# Fitting an antibody to the loops of a cupin domain

A binding site made mostly of loops poses an awkward chemical problem. On the C-terminal cupin domain of a bacterial type II phosphomannose isomerase, arginines and aspartates lie among prolines, small polar side chains and exposed backbone. An antibody Fv has to accommodate all of them at once.

The structures and binding effects described here were computed, and none was measured.

Target sequence: MSSSHEDRPWGSFDVLVDASHTKVKRLTVNPGQRLSLQSHKLRDEHWVVVAGTAEVTLDDETLVLSYGQHVYVRRGAKHRIACKGDSQLEIIEVQTGDGFPEEDIVRYSDDYHRAG

Starting Fv: VH: EVQLQESGPSLVKPSQTLSLTCSVTGDSVSKNQWSWIRKFPGNKLEYMGYINPNGKTFYHPSLKSRISITRDTSKNQHYLQLSSVTTEDTATYYCANTALAYWGEGTLVTVSA VL: DIVLTQSPATLSVTPGDSVSLSCRASQSVDEFLHWYQQKSHESPRLLIKYTSDSLSGIPSRFSGSGSGTDFTLSINSVETEDFGMYFCQQDSELHFTFGGGTKLEIK

Backbone model:
């Protein structure tokens, strides 16, 4: 099927592959922006930096990933992507596991509770 | 170092179109998202909208019928047009980057007969 | 629209005082609340990003705290160069909004 594109406050993403056995997204994150801290129970995520530089939170660790580097995000791990530096970050995200429903997303907030 | 500079007329008559230019140095207009913000008398700030690298725009809902943000990648500039202005559009206009970390110097535009 | 209400509107202090500026959001903005300083005839300057993140080149006397809908910018031992306007801003949703500002002035 055709790919899809969605704008977000931090940038945008494209769904490149949406199949029963995998979902592949391209994430574009603008300089100085980051995504919400999340976890998922049903899926693992594999992130490859294909442009720019990422600052990745993974549980209690912080990683800096440059072009061509990658990280594995296991099920249940708390994770967040931030764009480091002055150039847009592009990440190819490959999702694998038991399913990819939106209801599987758990979002966290630094020092506060989500009101809704 | 990224630098932004607004330019354009300081006086515009009611019902005319306000047109401003943002000149960018130290970065490429085609590679990042760029924003316009204005500050009204009384220190009220309003986010007006942005243009992203693929040319897609987002506009403040109250401005959507009157605003256009465009760019010229060969000149490394982006532009604000606001049509059908009134005296209530008198403000200092700023261009800025996506994170609102780099701002231009701002330009005061007065709408007056 | 997410409304950000800043208080007080004006805060008069003597250099050396410690102060707190309040920003309240009409709905949760999670951590996506940022603070700016604007001095007379200058452009806004980003002080604090994501509620509490320190930024290079910003004096350590500036700090941010808060959660969800209630946020605070603290200035520990105000210096004469700190007088001016302070704004909060949210980008938790695409229609970004600013607070009405707090003026920090010399007593």
């Amino acid at each position: 099927m055709s790919s899809s594109h969605e704008d977000r406050p931090w940038g945008s993403f494209d769904v490149l592959v949406d199949a029963s056995h995998t979902k592949v997204k391209r994430l574009t994150v603008n300089p100085g922006q980051r995504l919400s801290l999340q976890s998922h129970k049903l899926r693992d995520e594999h992130w490859v930096v294909v442009a720019g530089t990422a600052e990745v939170t993974l549980d209690d660790e912080t990683l800096v990933l440059s072009y061509g580097q990658h990280v594995y995000v296991r099920r249940g791990a708390k994770h967040r992507i931030a764009c480091k530096g002055d150039s847009q970050l592009e990440i190819i995200e490959v999702q694998t596991g038991d399913g990819f429903p939106e209801e599987d997303i758990v979002r966290y907030s630094d020092d506060y509770h989500r009101a809704g | 170092e990224v630098q932004l500079q607004e330019s354009g007329p300081s006086l515009v008559k009611p019902s005319q179109t306000l047109s401003l230019t943002c000149s960018v140095t130290g970065d490429s207009v085609s590679k990042n998202q760029w924003s316009w913000i204005r500050k009204f008398p009384g220190n009220k700030l309003e986010y007006m909208g942005y243009i992203n690298p693929n040319g897609k725009t987002f506009y403040h809902p109250s401005l959507k019928s009157r605003i256009s943000i465009t760019r010229d990648t060969s000149k490394n500039q982006h532009y604000l047009q606001l049509s059908s202005v009134t005296t209530e559009d008198t403000a200092t206009y700023y261009c800025a980057n996506t994170a609102l970390a780099y701002w231009g110097e701002g330009t005061l535009v007065t709408v007056s007969a | 629209d997410i409304v950000l209400t800043q208080s007080p509107a004006t805060l008069s202090v003597t250099p050396g005082d410690s102060v707190s500026l309040s920003c309240r959001a009409s709905q949760s903005v999670d951590e996506f609340l940022h603070w700016y300083q604007q001095k007379s005839h200058e452009s806004p300057r980003l002080l604090i990003k994501y509620t509490s993140d320190s930024l290079s080149g910003i004096p350590s006397r500036f700090s941010g705290s808060g959660s969800g809908t209630d946020f605070t910018l603290s200035i520990n031992s105000v210096e004469t160069e700190d007088f001016g306007m302070y704004f909060c801003q949210q980008d938790s949703e695409l229609h970004f909004t600013f607070g009405g500002g707090t003026k920090l002035e010399i007593k």

Numbering is sequential along each chain. Antibody residues carry a VH or VL prefix, and unprefixed residues belong to the target.

## VL Asp91 to Ser and VL Glu93 to Asp

In CDR-L3, VL Asp91 grazed Pro9 and Gln33, and VL Glu93 grazed Pro9. The paired change decreased predicted affinity, so the starting design remained the running best. The candidate had no reliable pose, and such faint original contacts did not explain the loss.

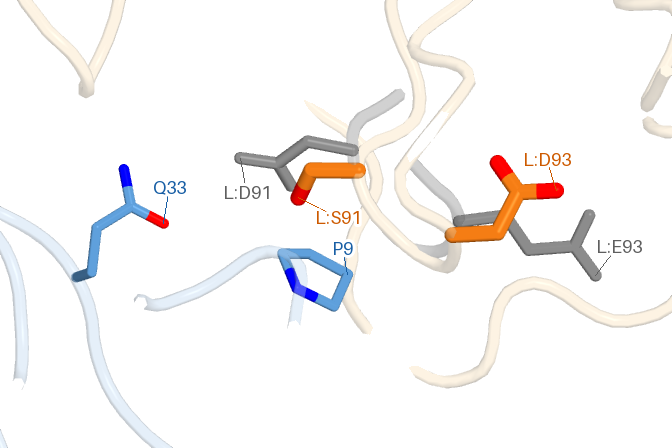
VL Asp91 to Ser and VL Glu93 to Asp near Pro9 and Gln33, with old side chains gray, new ones orange and target residues blue. Here and below, any dashes link polar atoms that lie close in one sampled model; a bond that most other predictions lack is treated as absent in the text.

## VH Asn32 to Gln and VH Lys56 to Arg

VH Asn32 rested against Pro31, while VH Lys56 only brushed His5. Engineered into the running best, these substitutions tightened modelled binding and were carried forward. VH Gln32 kept Pro31 and added a hydrogen bond to the Asp86 backbone, and VH Arg56 lay against His5 and hydrogen-bonded to it. Extra reach may have helped at either position.

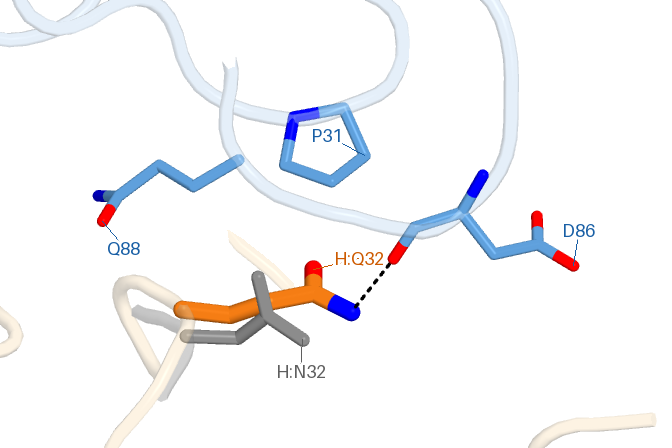
VH Asn32 to Gln beside Pro31, Asp86 and Gln88.

## VH Ala99 to Thr and VL Phe32 to Ala

VH Ala99, in CDR-H3, sat against Gly32, and VL Phe32 covered Ser36. Relative to the running best, the pair seemed to strongly disfavor predicted complex formation and was dropped. No dependable pose emerged. Crowding near the glycine or loss of the aromatic surface could have been responsible.

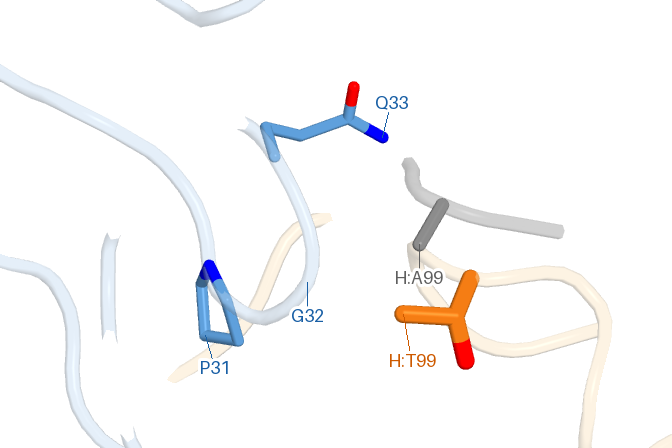
VH Ala99 to Thr near Pro31, Gly32 and Gln33.

## VH Ala99 to Val and VL Leu94 to Tyr

VH Ala99 still met Gly32, and VL Leu94 lay along Asp7, Arg8 and Pro9. This variant looked like a much worse binder in the prediction, with no settled pose, and was discarded. Both substitutions added bulk at existing contacts, so either might have prevented a close fit.

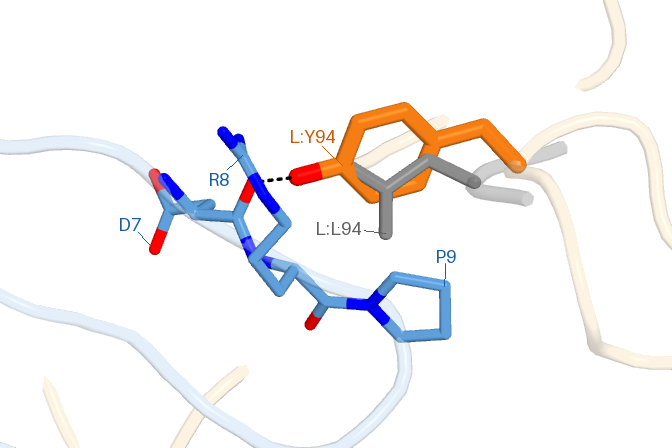
VL Leu94 to Tyr beside Asp7, Arg8 and Pro9.

## VH Thr98 to Ser

VH Thr98 touched Asn30 and made a backbone hydrogen bond to Gln33. With serine there, predicted binding went up, giving a new running best. VH Ser98 kept the Asn30 contact but lacked the hydrogen bond, so contacts alone did not explain the gain. Shedding a methyl group may have eased a tight fit.

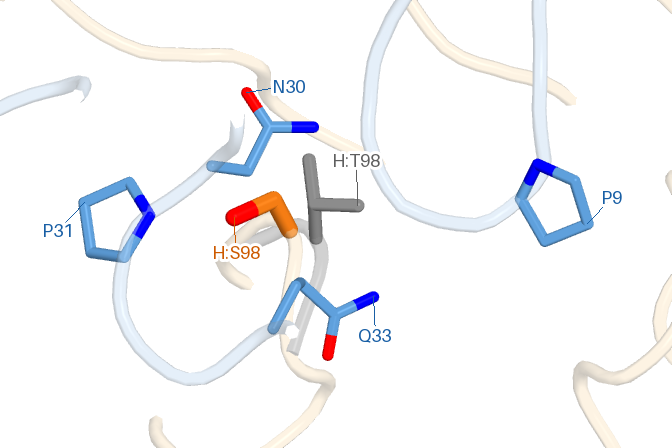
VH Thr98 to Ser among Pro9, Asn30, Pro31 and Gln33.

## VL Glu31 to Ile and VL Phe32 to His

VL Glu31 formed salt bridges with Arg34 and Arg80, next to VL Phe32 on Ser36. The double substitution sharply decreased predicted affinity and was set aside without a credible pose. Isoleucine cannot pair with arginine, and histidine offers a smaller, more polar ring. Either could have hurt.

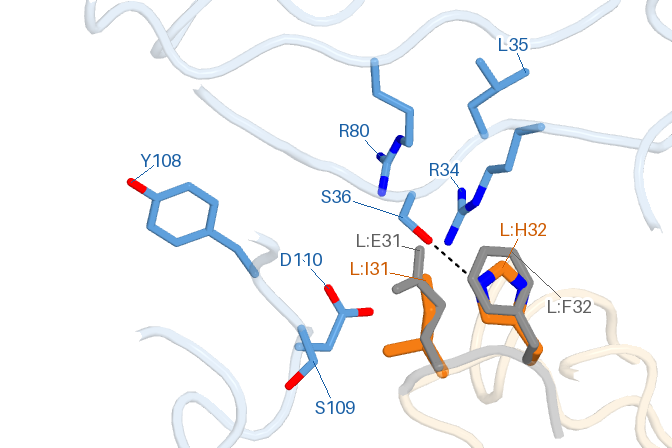
VL Glu31 to Ile and VL Phe32 to His near Arg34, Ser36, Arg80 and Asp110.

## VL Phe32 to Tyr and VL Ser92 to Asn

VL Phe32 leaned on Ser36, and VL Ser92 skimmed Pro9. Together the substitutions loosened modelled binding and were not kept. Yet VL Tyr32 hydrogen-bonded to the backbone of Arg34 and Ser36, VH Ser98 gained a bond to the Pro31 backbone, and VL Asn92 still skimmed Pro9. Perhaps the new bonds did not repay the cost of stripping water from polar groups.

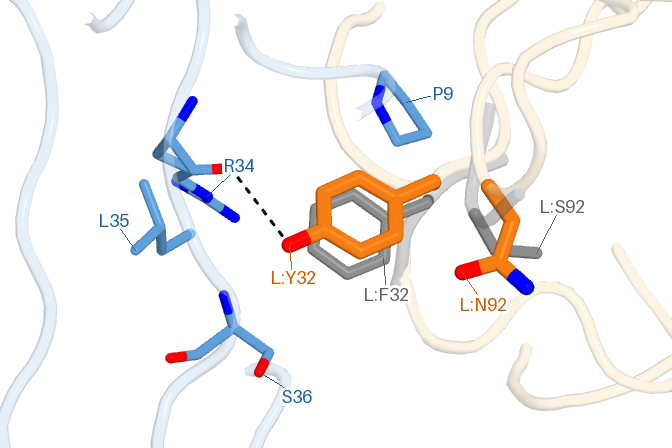
VL Phe32 to Tyr and VL Ser92 to Asn near Pro9, Arg34, Leu35 and Ser36.

## VL Leu94 to Arg

VL Leu94 nestled against Asp7, Arg8 and Pro9. Arginine seemed to strongly disfavor the predicted complex, left its geometry uncertain and was rejected. This lone substitution suggested that the spot suited a compact, nonpolar side chain, despite the nearby aspartate.

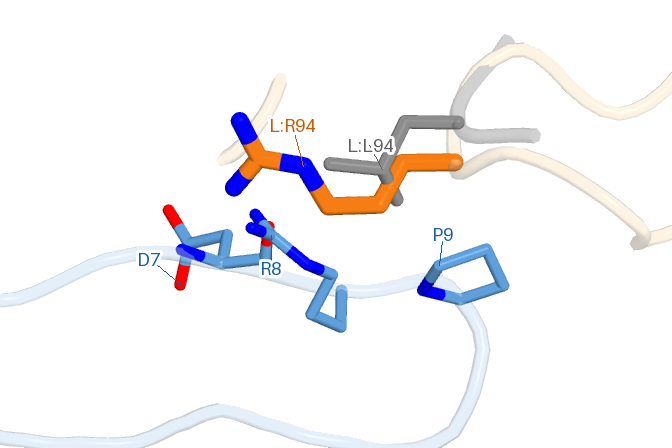
VL Leu94 to Arg, laid onto the earlier design's pose beside Asp7, Arg8 and Pro9.

## VH Arg56 to Phe and VL Asp53 to Asn

VH Arg56 touched and hydrogen-bonded to His5, while VL Asp53 formed a salt bridge with Arg34. The candidate looked like a far worse binder in the model and went no further. Each substitution removed a charged partner for the target, but without a trustworthy pose the cause stayed open.

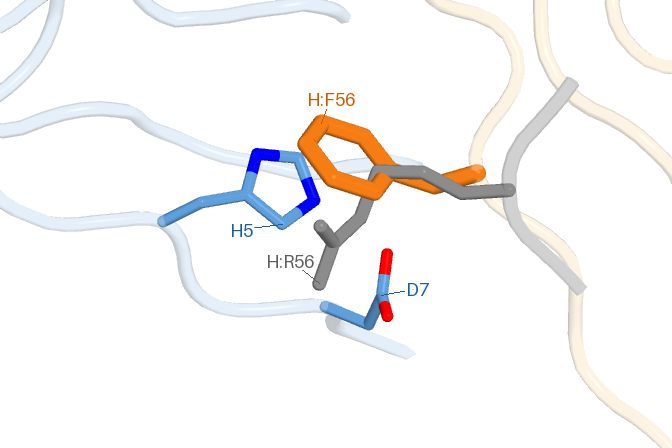
VH Arg56 to Phe near His5 and Asp7.

## VH Pro53 to Ala and VL Asp53 to Glu

VH Pro53 contacted Gln88, and VL Asp53 paired with Arg34. Predicted binding rose, and this candidate became the running best. VL Glu53 kept the salt bridge, while VH Ala53 hardly reached Gln88. Elsewhere, VH Ser98 gained a hydrogen bond to Gln33 and VH Ala99 settled against that residue, suggesting that the pair let CDR-H3 seat better.

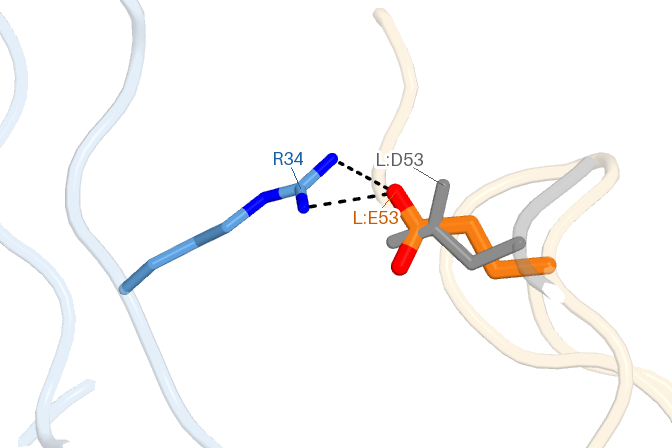
VL Asp53 to Glu beside Arg34.

## VH Tyr50 to Phe and VL Glu53 to Gly

VH Tyr50 hydrogen-bonded to Asp7, and VL Glu53 bridged to Arg34. The change left predicted affinity about the same and was not adopted. VH Phe50 still touched Asp7, VL Gly53 made no lasting contact, and VL Tyr50 lost its bond to the Gly32 backbone. These polar interactions were apparently dispensable here.

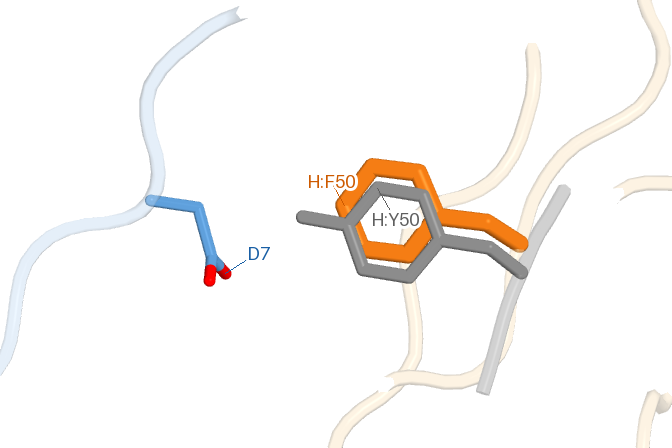
VH Tyr50 to Phe beside Asp7.

## VH Ser98 to Leu and VL Phe32 to Trp

VH Ser98 touched Asn30 and hydrogen-bonded to Gln33, while VL Phe32 lay over Ser36. The substitutions greatly loosened modelled binding, yielded no convincing pose and were abandoned. Both enlarged a side chain, so crowding at either site was plausible.

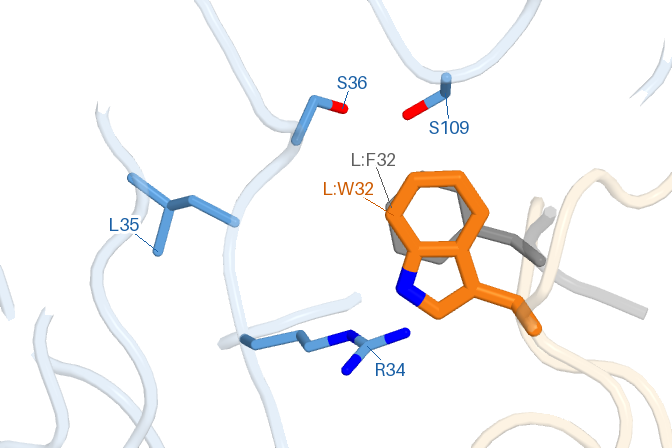
VL Phe32 to Trp near Arg34, Leu35, Ser36 and Ser109.

## VH Ala53 to Pro and VL Leu94 to Ala

VH Ala53 lightly brushed Gln88, and VL Leu94 spanned Asp7 through Pro9. The pair seemed to heavily disfavor the predicted complex, whose pose became unreliable, and the running best stood. Earlier designs had accommodated the proline, so losing the leucine's nonpolar surface was the likelier cause.

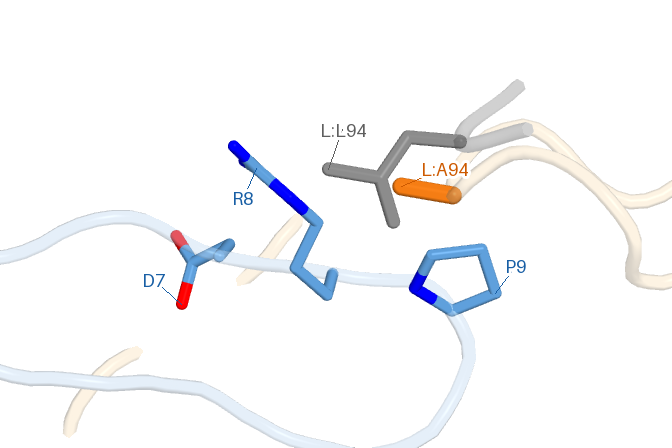
VL Leu94 to Ala beside Asp7, Arg8 and Pro9.

## VL Glu31 to Asp and VL Glu53 to Thr

Both glutamates formed salt bridges with Arg34, and VL Glu31 also touched His113. The variant looked neither better nor worse as a predicted binder and was not retained. VL Asp31 held Arg34 but sat near the like-charged Asp110, while VL Thr53 had no steady contact. Hydrogen bonds from VH Arg56 to His5 and VL Tyr50 to the Gly32 backbone disappeared. The remaining acid may have sufficed for Arg34.

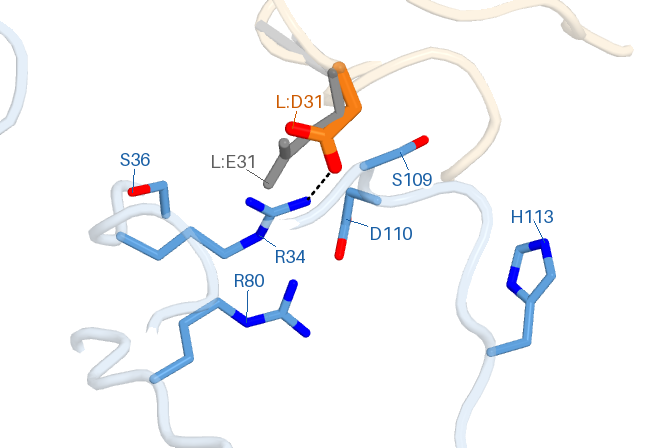
VL Glu31 to Asp among Arg34, Arg80, Asp110 and His113.

## VL Asp30 to Glu and VL Asp91 to Glu

VL Asp30 touched Ser109, and VL Asp91 hydrogen-bonded to Gln33. Computed binding went up, and both substitutions were kept. VL Glu30 hydrogen-bonded to Ser36 and lay against Arg107 and Ser109, while VL Glu91 kept its bond and fitted more closely against Gln33. An extra methylene at one or both positions probably improved reach without changing charge.

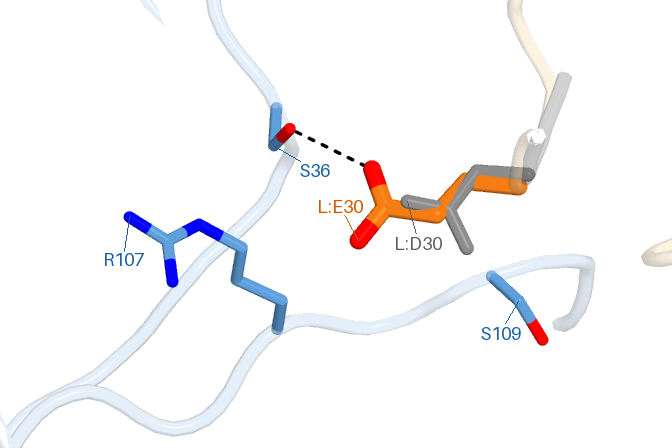
VL Asp30 to Glu near Ser36, Arg107 and Ser109.

## VH Gln32 to Asn and VH Ser98 to Thr

VH Gln32 contacted Pro31 and the Asp86 backbone, while VH Ser98 touched Asn30 and hydrogen-bonded to Gln33. Restoring the starting residues decreased predicted affinity, so the running best stayed. VH Asn32 preserved the glutamine's contacts, but VH Thr98 kept only Asn30. That pointed toward the threonine, in line with the earlier single substitution.

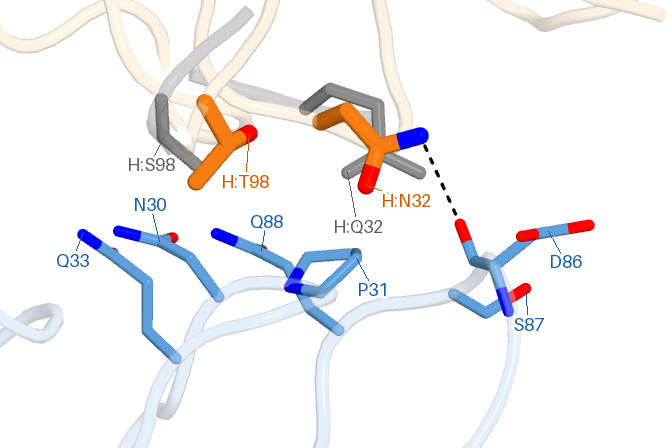
VH Gln32 to Asn and VH Ser98 to Thr near Asn30, Pro31, Gln33 and Asp86.

## VL Glu93 to Asp

VL Glu93 made only glancing contact with Pro9. Shortening it preserved modelled binding, and the change was not taken up. VL Asp93 remained just as peripheral, though VL Glu30 lost touch with Ser109. This hinted that VL Asp91 to Ser had caused the first candidate's decline, albeit in a different background.

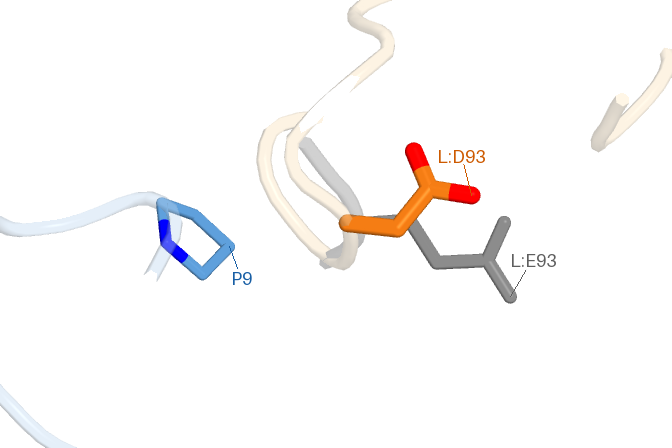
VL Glu93 to Asp beside Pro9.

## The final design

The best design combined VH Gln32, VH Ala53, VH Arg56 and VH Ser98 with VL Glu30, VL Glu53 and VL Glu91. It was predicted to bind far better than the starting Fv, with a confidently modelled interface.

Final Fv: VH: EVQLQESGPSLVKPSQTLSLTCSVTGDSVSKQQWSWIRKFPGNKLEYMGYINANGRTFYHPSLKSRISITRDTSKNQHYLQLSSVTTEDTATYYCANSALAYWGEGTLVTVSA VL: DIVLTQSPATLSVTPGDSVSLSCRASQSVEEFLHWYQQKSHESPRLLIKYTSESLSGIPSRFSGSGSGTDFTLSINSVETEDFGMYFCQQESELHFTFGGGTKLEIK

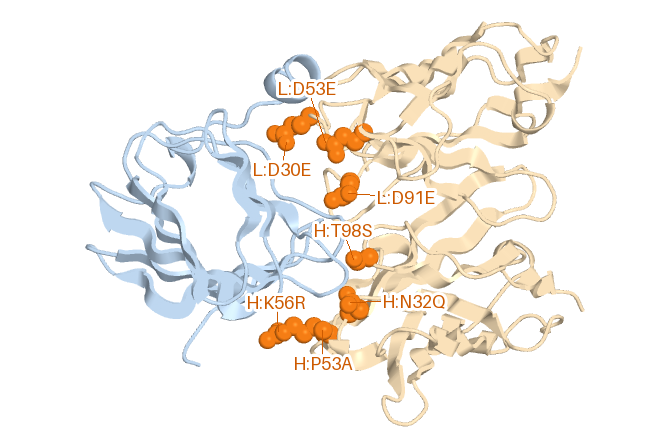
The whole final complex, with the target pale blue, the binder pale orange and side chains that differ from the start as orange spheres.

## What this target wants from a binder

Along the target loop from Asn30 to Ser36, the predictions favored small CDR-H3 residues, VH Ser98 and VH Ala99, with VL Glu91 meeting Gln33 and VL Tyr50 bonding to the backbone. They also favored an acid at VL position 31 for Arg34 and Arg80, and longer polar side chains at the edges: VL Glu30, VH Gln32 and VH Arg56. Those edge residues arrived in paired substitutions, so their individual value remained uncertain.

The preferred nonpolar contacts were VL Leu94 against Asp7 through Pro9, with VL Phe96 alongside on Pro9, and VL Phe32 against Arg34 and Ser36. The salt bridge from VL position 53, the hydroxyl of VH Tyr50 and the length of the acid at VL position 93 appeared more negotiable.

The predictions argued against arginine at VL position 94 and extra bulk at VH position 98. Every candidate that enlarged VH Ala99 or replaced VL Phe32 or VL Leu94 also fared worse, though usually with a second substitution present. Added hydrogen bonds alone did not guarantee better predicted binding.